The target is a NACHT C-terminal Alpha/Beta domain-containing protein from Microcoleaceae.

Target sequence: MGFRSYPDFYRAWHGLTETSPLIQTLNLAQLPQILQAQLIETNLHQTLQLLCIDGSKFDNRDNPAADIYLQLVKKHHCPKSTEGTPRTLTELKIYWQLLDWEKHPILIFYEEAKPQGFSQTFLDSLTRFEATICVITHSPHPTIPTFSPQDPHLIQTIMTWLQRTILET

Starting binder sequence: SEIDEIVKILLKSPPSKLAQKVFVLLLYYRLQGKSLEEVKELLKEVLERFIKESKNKESVEKFRKAAENILEWIDLFIEEKKKESQ

Predicted structure:
Amino acid sequence: MGFRSYPDFYRAWHGLTETSPLIQTLNLAQLPQILQAQLIETNLHQTLQLLCIDGSKFDNRDNPAADIYLQLVKKHHCPKSTEGTPRTLTELKIYWQLLDWEKHPILIFYEEAKPQGFSQTFLDSLTRFEATICVITHSPHPTIPTFSPQDPHLIQTIMTWLQRTILET
Amino acid sequence: SEIDEIVKILLKSPPSKLAQKVFVLLLYYRLQGKSLEEVKELLKEVLERFIKESKNKESVEKFRKAAENILEWIDLFIEEKKKESQ
């Protein structure tokens, strides 16, 4: 379940060195794929499930519950709610709490195109979620982990946070 | 200190998760830019502290086995890199 042999160790150690990407300031459209590749190289994909949610086209920036739900169902293959589409973040939280997970789910909110940031009202609402969450945004938040989209080492920063999260769970 | 925090976290872990957490600790230090030699010494210190402070014999056995395997693999990796530079 972790290292079982020297080749597994060798691959994991070299995977982080060889595939640690130079973070560009171009855009974040590739963030989910790059993170997933890093999880696979370090064998963390057996423990973690990344749920990257694109916020760049949220219809209601203060209450994006329906947009988040649709991404969970259609992009991340979560089951459809028996109560219908959540219309509030409170309803989304209830839907989230009823999901069963084989791996530890990680919610990562980012903007894949033309980042405008996330509303403070939305970020405050995330504090009431019982979930592991980080947000890629310029604006810091006192309790939700936030990471700058302009961090030249963004992938390394997120991976360090994920590894600390595993240690703590 | 960070080692104090890490040991405290590991002491709370169920025995079944300890082998994986030793592996994750190795990767965590690697992302901080530590050399294999530095990781070896840090892992030794964490191992010594965990063995001294744990009250669970199963946890000690699982952690020691996983950590000693990784310490041995670090030695093999370092030795192999030395031969390649000759």
């Amino acid at each position: 379940m972790g290292f079982r042999s020297y080749p597994d160790f060798y691959r994991a150690w070299h995977g982080l060195t060889e595939t640690s990407p130079l973070i560009q300031t171009l855009n974040l459209a590739q963030l989910p794929q790059i993170l997933q590749a890093q999880l696979i190289e370090t064998n963390l994909h057996q423990t973690l499930q990344l749920l990257c949610i694109d916020g760049s086209k949220f219809d209601n920036r203060d209450n994006p519950a329906a947009d988040i739900y649709l991404q969970l169902v259609k992009k991340h293959h979560c089951p459809k709610s028996t109560e219908g589409t959540p219309r509030t973040l409170t309803e989304l939280k209830i839907y989230w709490q009823l999901l069963d997970w084989e791996k530890h789910p990680i919610l990562i909110f980012y903007e894949e195109a033309k980042p405008q940031g996330f509303s403070q009202t939305f970020l405050d609402s995330l504090t009431r979620f019982e979930a592991t969450i980080c947000v890629i945004t310029h604006s810091p938040h006192p309790t939700i982990p936030t990471f700058s989209p302009q961090d030249p080492h963004l992938i390394q920063t997120i991976m360090t946070w994920l590894q600390r999260t595993i240690l703590e769970t | 200190s960070e080692i104090d925090e890490i040991v405290k976290i590991l002491l709370k872990s169920p025995p079944s998760k300890l082998a994986q957490k030793v592996f994750v600790l190795l990767l965590y230090y690697r992302l901080q830019g530590k050399s294999l030699e530095e990781v070896k010494e840090l892992l030794k210190e964490v191992l010594e502290r965990f063995i001294k402070e744990s009250k669970n014999k199963e946890s000690v056995e699982k952690f020691r086995k996983a950590a000693e395997n990784i310490l041995e693999w670090i030695d093999l990796f370092i030795e192999e890199k030395k031969k390649e530079s000759q």

All structures and outcomes here are computed predictions, not laboratory measurements.

## Candidate 1

The binder's R30, in helix 2, packs against the target's W13, L16 and T17 and hydrogen-bonds to T17. What does R30K do to predicted binding?

Nothing notable, so the starting design remains the parent sequence. Lysine keeps the same contacts, probably because it also offers a long, flexible stem with a positive, hydrogen-bonding tip.

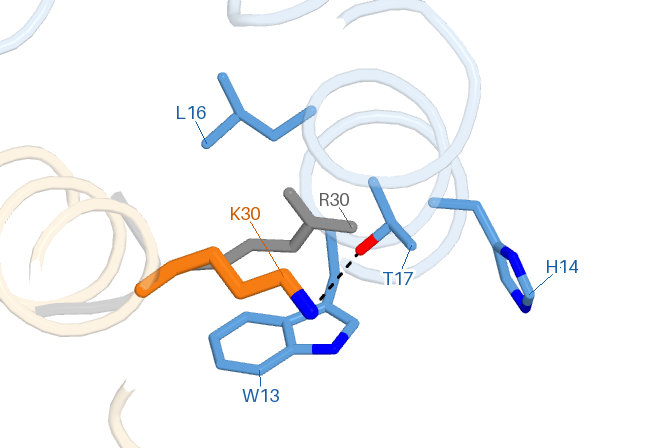
R30K beside target W13, H14, L16 and T17, with the old side chain gray, the new one orange and target residues blue. In every panel, a dashed line is a polar contact in that particular model; the description keeps to bonds found in a majority of the models.

## Candidate 2

L25, in binder helix 2, rests against the target's L167. What is the expected effect of L25H?

Binding is expected to fall sharply, and the edit is dropped. No reliable bound structure emerges. Histidine's polar ring may be a poor partner for a hydrophobic leucine.

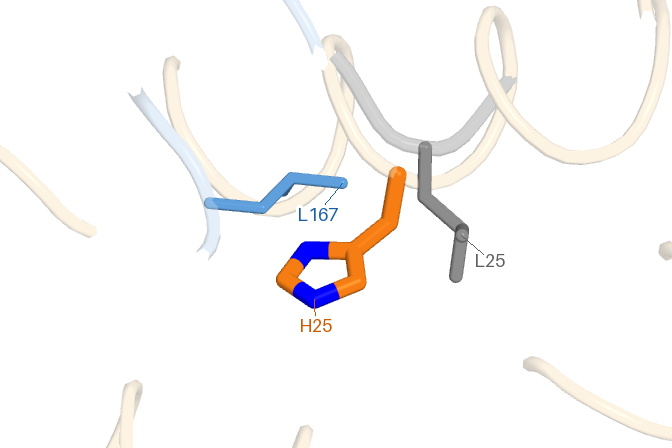
L25H beside target L167.

## Candidate 3

True or false: R30T, replacing the arginine that lies along target W13, L16 and T17, would cost predicted binding.

True, and heavily, so arginine stays. The complex cannot be modelled confidently. Threonine is probably too short to reach as arginine and lysine do, and it is less favorable in a helix.

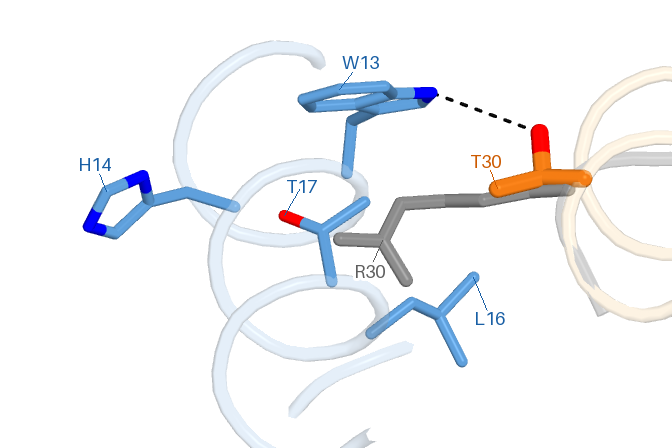
R30T near target W13, H14, L16 and T17.

## Candidate 4

K21, in binder helix 2, packs against target L167 and hydrogen-bonds to its backbone. What does K21F do to predicted binding?

It weakens it greatly and is discarded. The binder's placement becomes uncertain. Phenylalanine cannot donate the hydrogen bond, which may explain the loss.

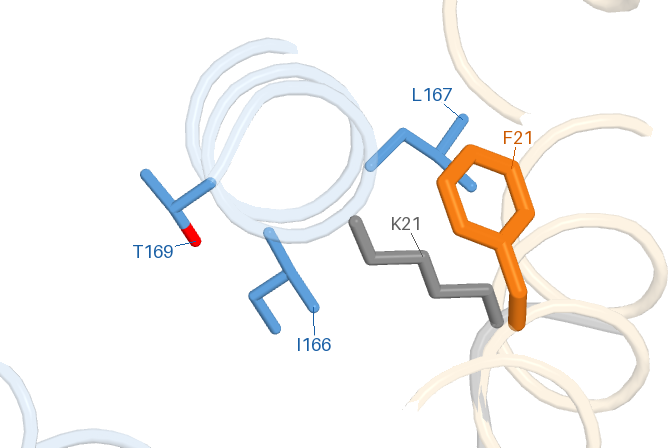
K21F, overlaid on the parent's pose, near target I166, L167 and T169.

## Candidate 5

V24, in binder helix 2, sits against target Q163, I166 and L167. What effect is expected from V24S?

Predicted binding is about the same, and the parent sequence stands. Serine still touches I166 and L167 and hydrogen-bonds to Q163. Binder L27 also gains contact with Q163, while binder Y28 loses its backbone hydrogen bond to that residue and binder E80 stops packing against target Y6. These gains and losses plausibly cancel.

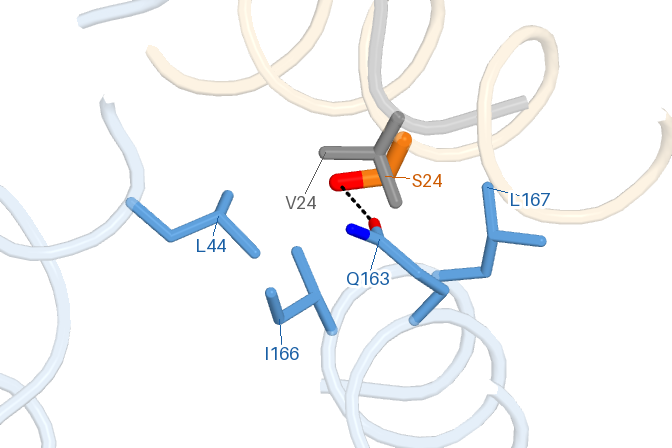
V24S among target L44, Q163, I166 and L167.

## Candidate 6

W73, in binder helix 4, spreads across target F3, R4, S5, Y6 and F9. True or false: W73M would reduce modelled binding.

True, so the edit is not kept. No dependable pose is found, leaving no contacts to explain why methionine fares worse.

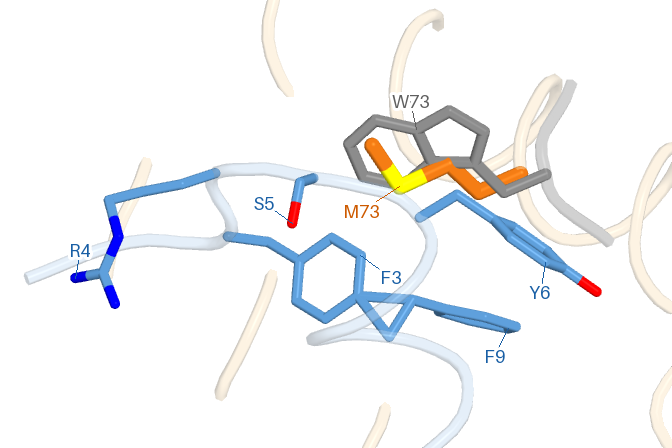
W73M near target F3, R4, S5, Y6 and F9.

## Candidate 7

Y28, in binder helix 2, packs against target T160, Q163 and R164, hydrogen-bonding to R164 and, through its backbone, to Q163. What does Y28E do to predicted binding?

It holds steady, and tyrosine is retained. Glutamate forms a salt bridge with R164 but gives up the ring's packing. Binder E2 and E5 lose their own bridges to R164, and binder V24 loses contact with target L167. The new charge pair seems to replace existing interactions without adding to them.

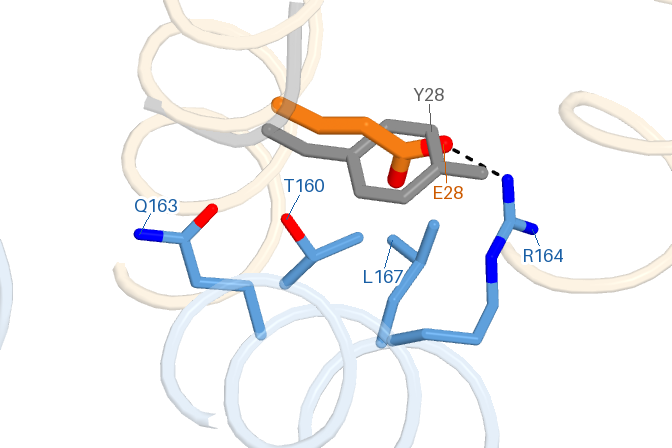
Y28E beside target T160, Q163, R164 and L167.

## Candidate 8

I74, in binder helix 4, touches the target's F9. How is I74F expected to affect binding?

It is expected to diminish binding, so isoleucine stays. The bound arrangement is unreliable. Both residues are hydrophobic, which suggests a problem of shape: the larger ring may crowd its neighbors.

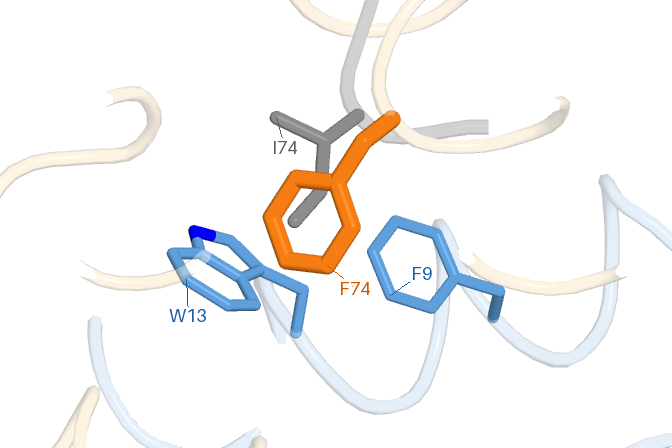
I74F near target F9 and W13.

## Candidate 9

True or false: K21L, replacing the lysine that packs on target L167 and bonds to its backbone, would cost predicted binding.

True; the loss is large and the edit is set aside. The model finds no convincing pose. Like phenylalanine, leucine offers hydrophobic surface without a side-chain donor, and that appears insufficient.

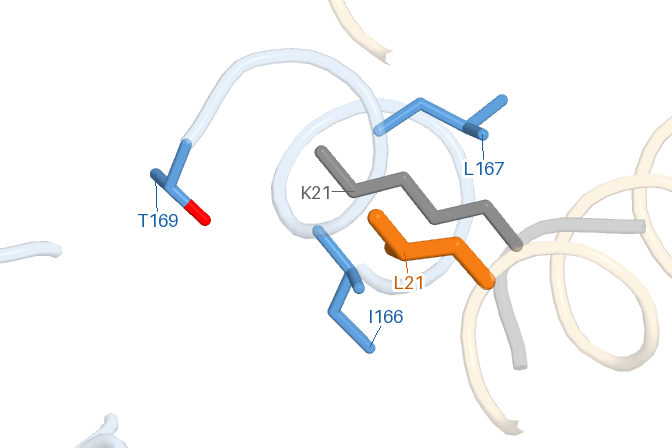
K21L near target I166, L167 and T169.

## Candidate 10

What does K21G, which removes the side chain contacting target L167, do to predicted binding?

It weakens it severely, and lysine is kept. Again the pose is unresolved. Glycine can destabilize a helix, but all three replacements lack lysine's charged amino group, making that the likelier common cause.

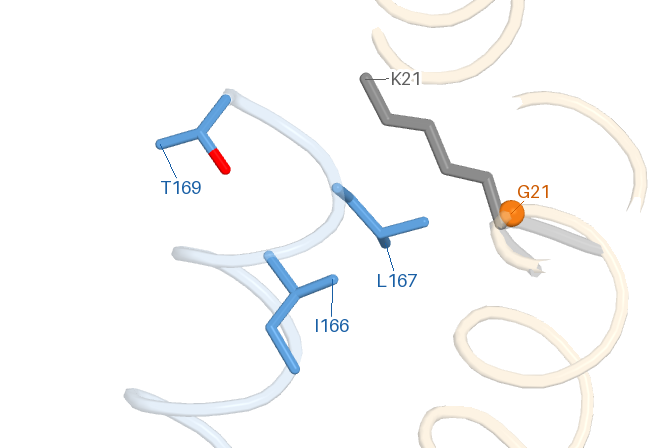
K21G, overlaid on the parent's pose, near target I166, L167 and T169.

## Candidate 11

What is the expected effect of R30Y, which puts a ring in place of the arginine contacting target W13, L16 and T17?

A steep drop in binding is expected, so the parent sequence is unchanged. No trustworthy complex results. With lysine tolerated but neither threonine nor tyrosine, the position seems to need flexible reach, positive charge or both.

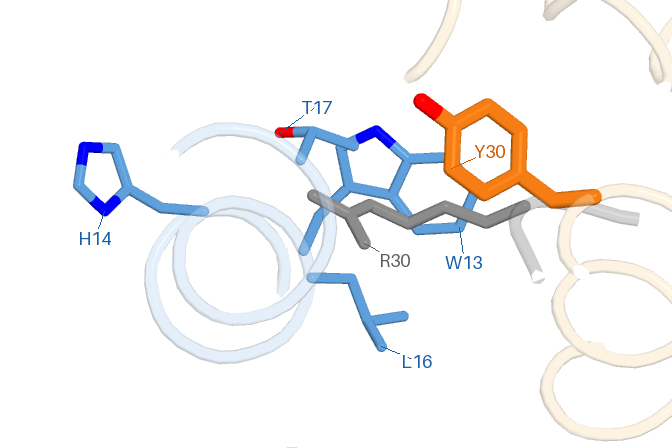
R30Y near target W13, H14, L16 and T17.

## Candidate 12

L31, in binder helix 2, packs against target L16, M159, T160 and Q163, and its backbone hydrogen-bonds to Q156. True or false: L31M would reduce predicted binding.

False; predicted binding improves, and this becomes the parent sequence. Methionine keeps L16, M159 and the backbone bond, and trades T160 and Q163 for packing against Q156. Its unbranched chain may settle more easily between these target helices.

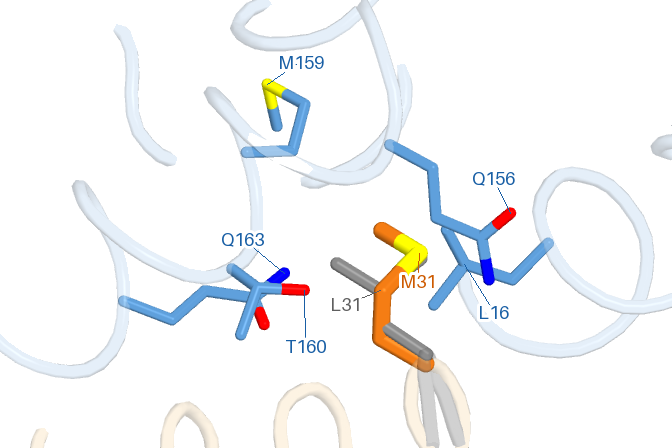
L31M among target L16, Q156, M159, T160 and Q163.

## Candidate 13

In the new parent sequence, F23 of helix 2 touches target G2, F3 and A12. What does F23Y do to predicted binding?

It strengthens it and is carried forward with L31M. Tyrosine keeps G2 and F3, leaves A12, and hydrogen-bonds to the backbone of target T42. Binder Q20 stops packing against target T47, as does binder M31 against target L16. The added hydroxyl probably anchors the ring well enough to outweigh those losses.

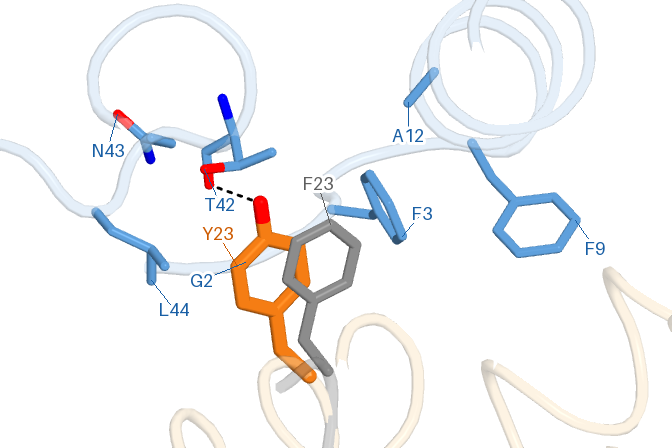
F23Y among target G2, F3, F9, A12, T42, N43 and L44.

## Candidate 14

Binder W73 still covers target F3, R4, S5, Y6 and F9. What effect is expected from W73N?

It is expected to enhance binding, and it joins the parent sequence. Asparagine touches only F9. The binder's Q20 and M31 regain their packing on target T47 and L16, and binder N69 meets target G2 as Y23 leaves it. The binder may be seating itself better, though the contacts do not clearly explain the gain. Simply removing the ring may not be enough, since methionine fared worse, albeit before L31M and F23Y were present.

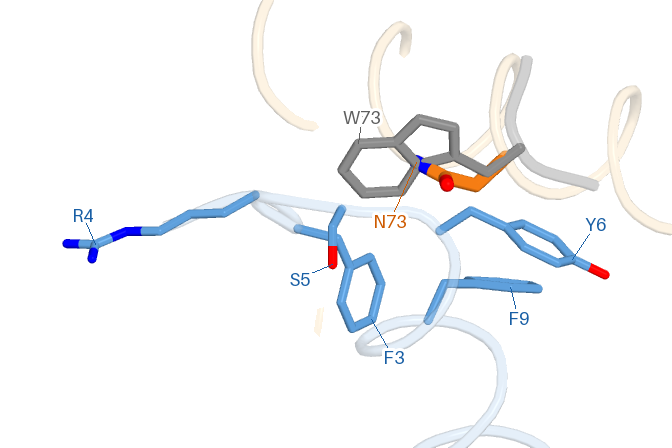
W73N near target F3, R4, S5, Y6 and F9.

## Candidate 15

Binder M31 now packs against target L16 and Q156. True or false: M31S would cost predicted binding.

False; predicted binding is about level, and methionine stays. Serine hydrogen-bonds to target T160 and Q163, packs against T160, and bonds to Q156 through its backbone. Binder Y28 also gains contact with target L167. Polar bonds apparently compensate for the lost hydrophobic packing.

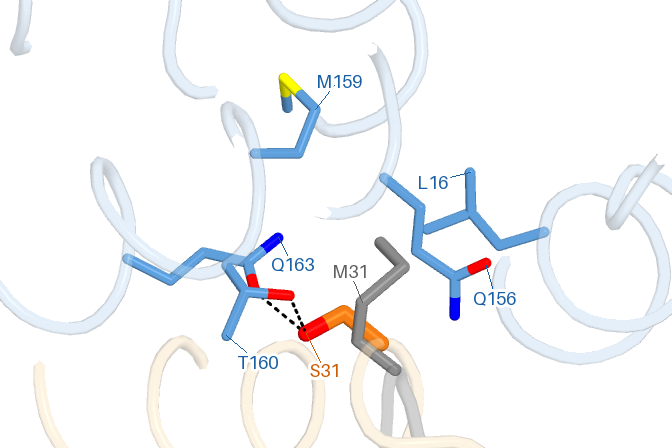
M31S among target L16, Q156, M159, T160 and Q163.

## What the target wants

The best design is candidate 14, combining L31M, F23Y and W73N. It has a confidently modelled interface and is predicted to bind far better than the starting design.

Final binder sequence: SEIDEIVKILLKSPPSKLAQKVYVLLLYYRMQGKSLEEVKELLKEVLERFIKESKNKESVEKFRKAAENILENIDLFIEEKKKESQ

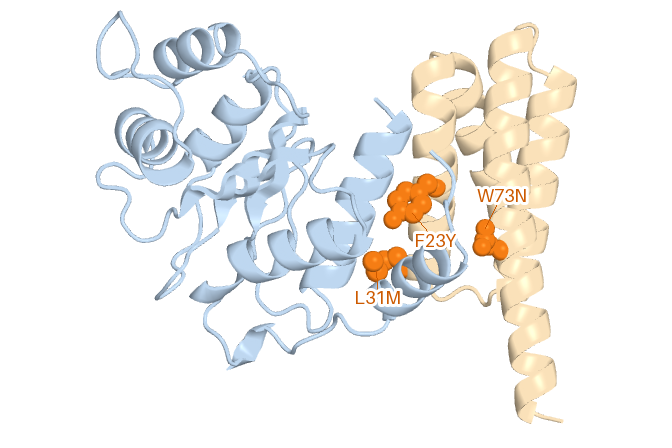
The final complex, with the target pale blue, the binder pale orange and the side chains that differ from the start as orange spheres.

The predictions favor an interface carried by binder helices 2 and 4. The binder's L26, I74 and F77 provide hydrophobic cover for the target's aromatic patch around F9 and W13. In helix 1, E2 and E5 pair with target R164, and another acid at binder position 28 brings no gain.

On helix 2, the predictions favor lysine at 21 to reach the backbone of target L167, leucine at 25, and arginine or lysine at 30 alongside target W13. Tyrosine at 23 adds a bond to the backbone of target T42. Position 31 suits methionine or a hydrogen-bonding serine, and position 24 also accepts serine. On helix 4, small, polar asparagine is preferred to tryptophan at 73, at least alongside Y23 and M31.

The changes they disfavor are hydrophobic residues or glycine at 21, histidine at 25, threonine or tyrosine at 30, phenylalanine at 74 and, in the starting design, methionine at 73.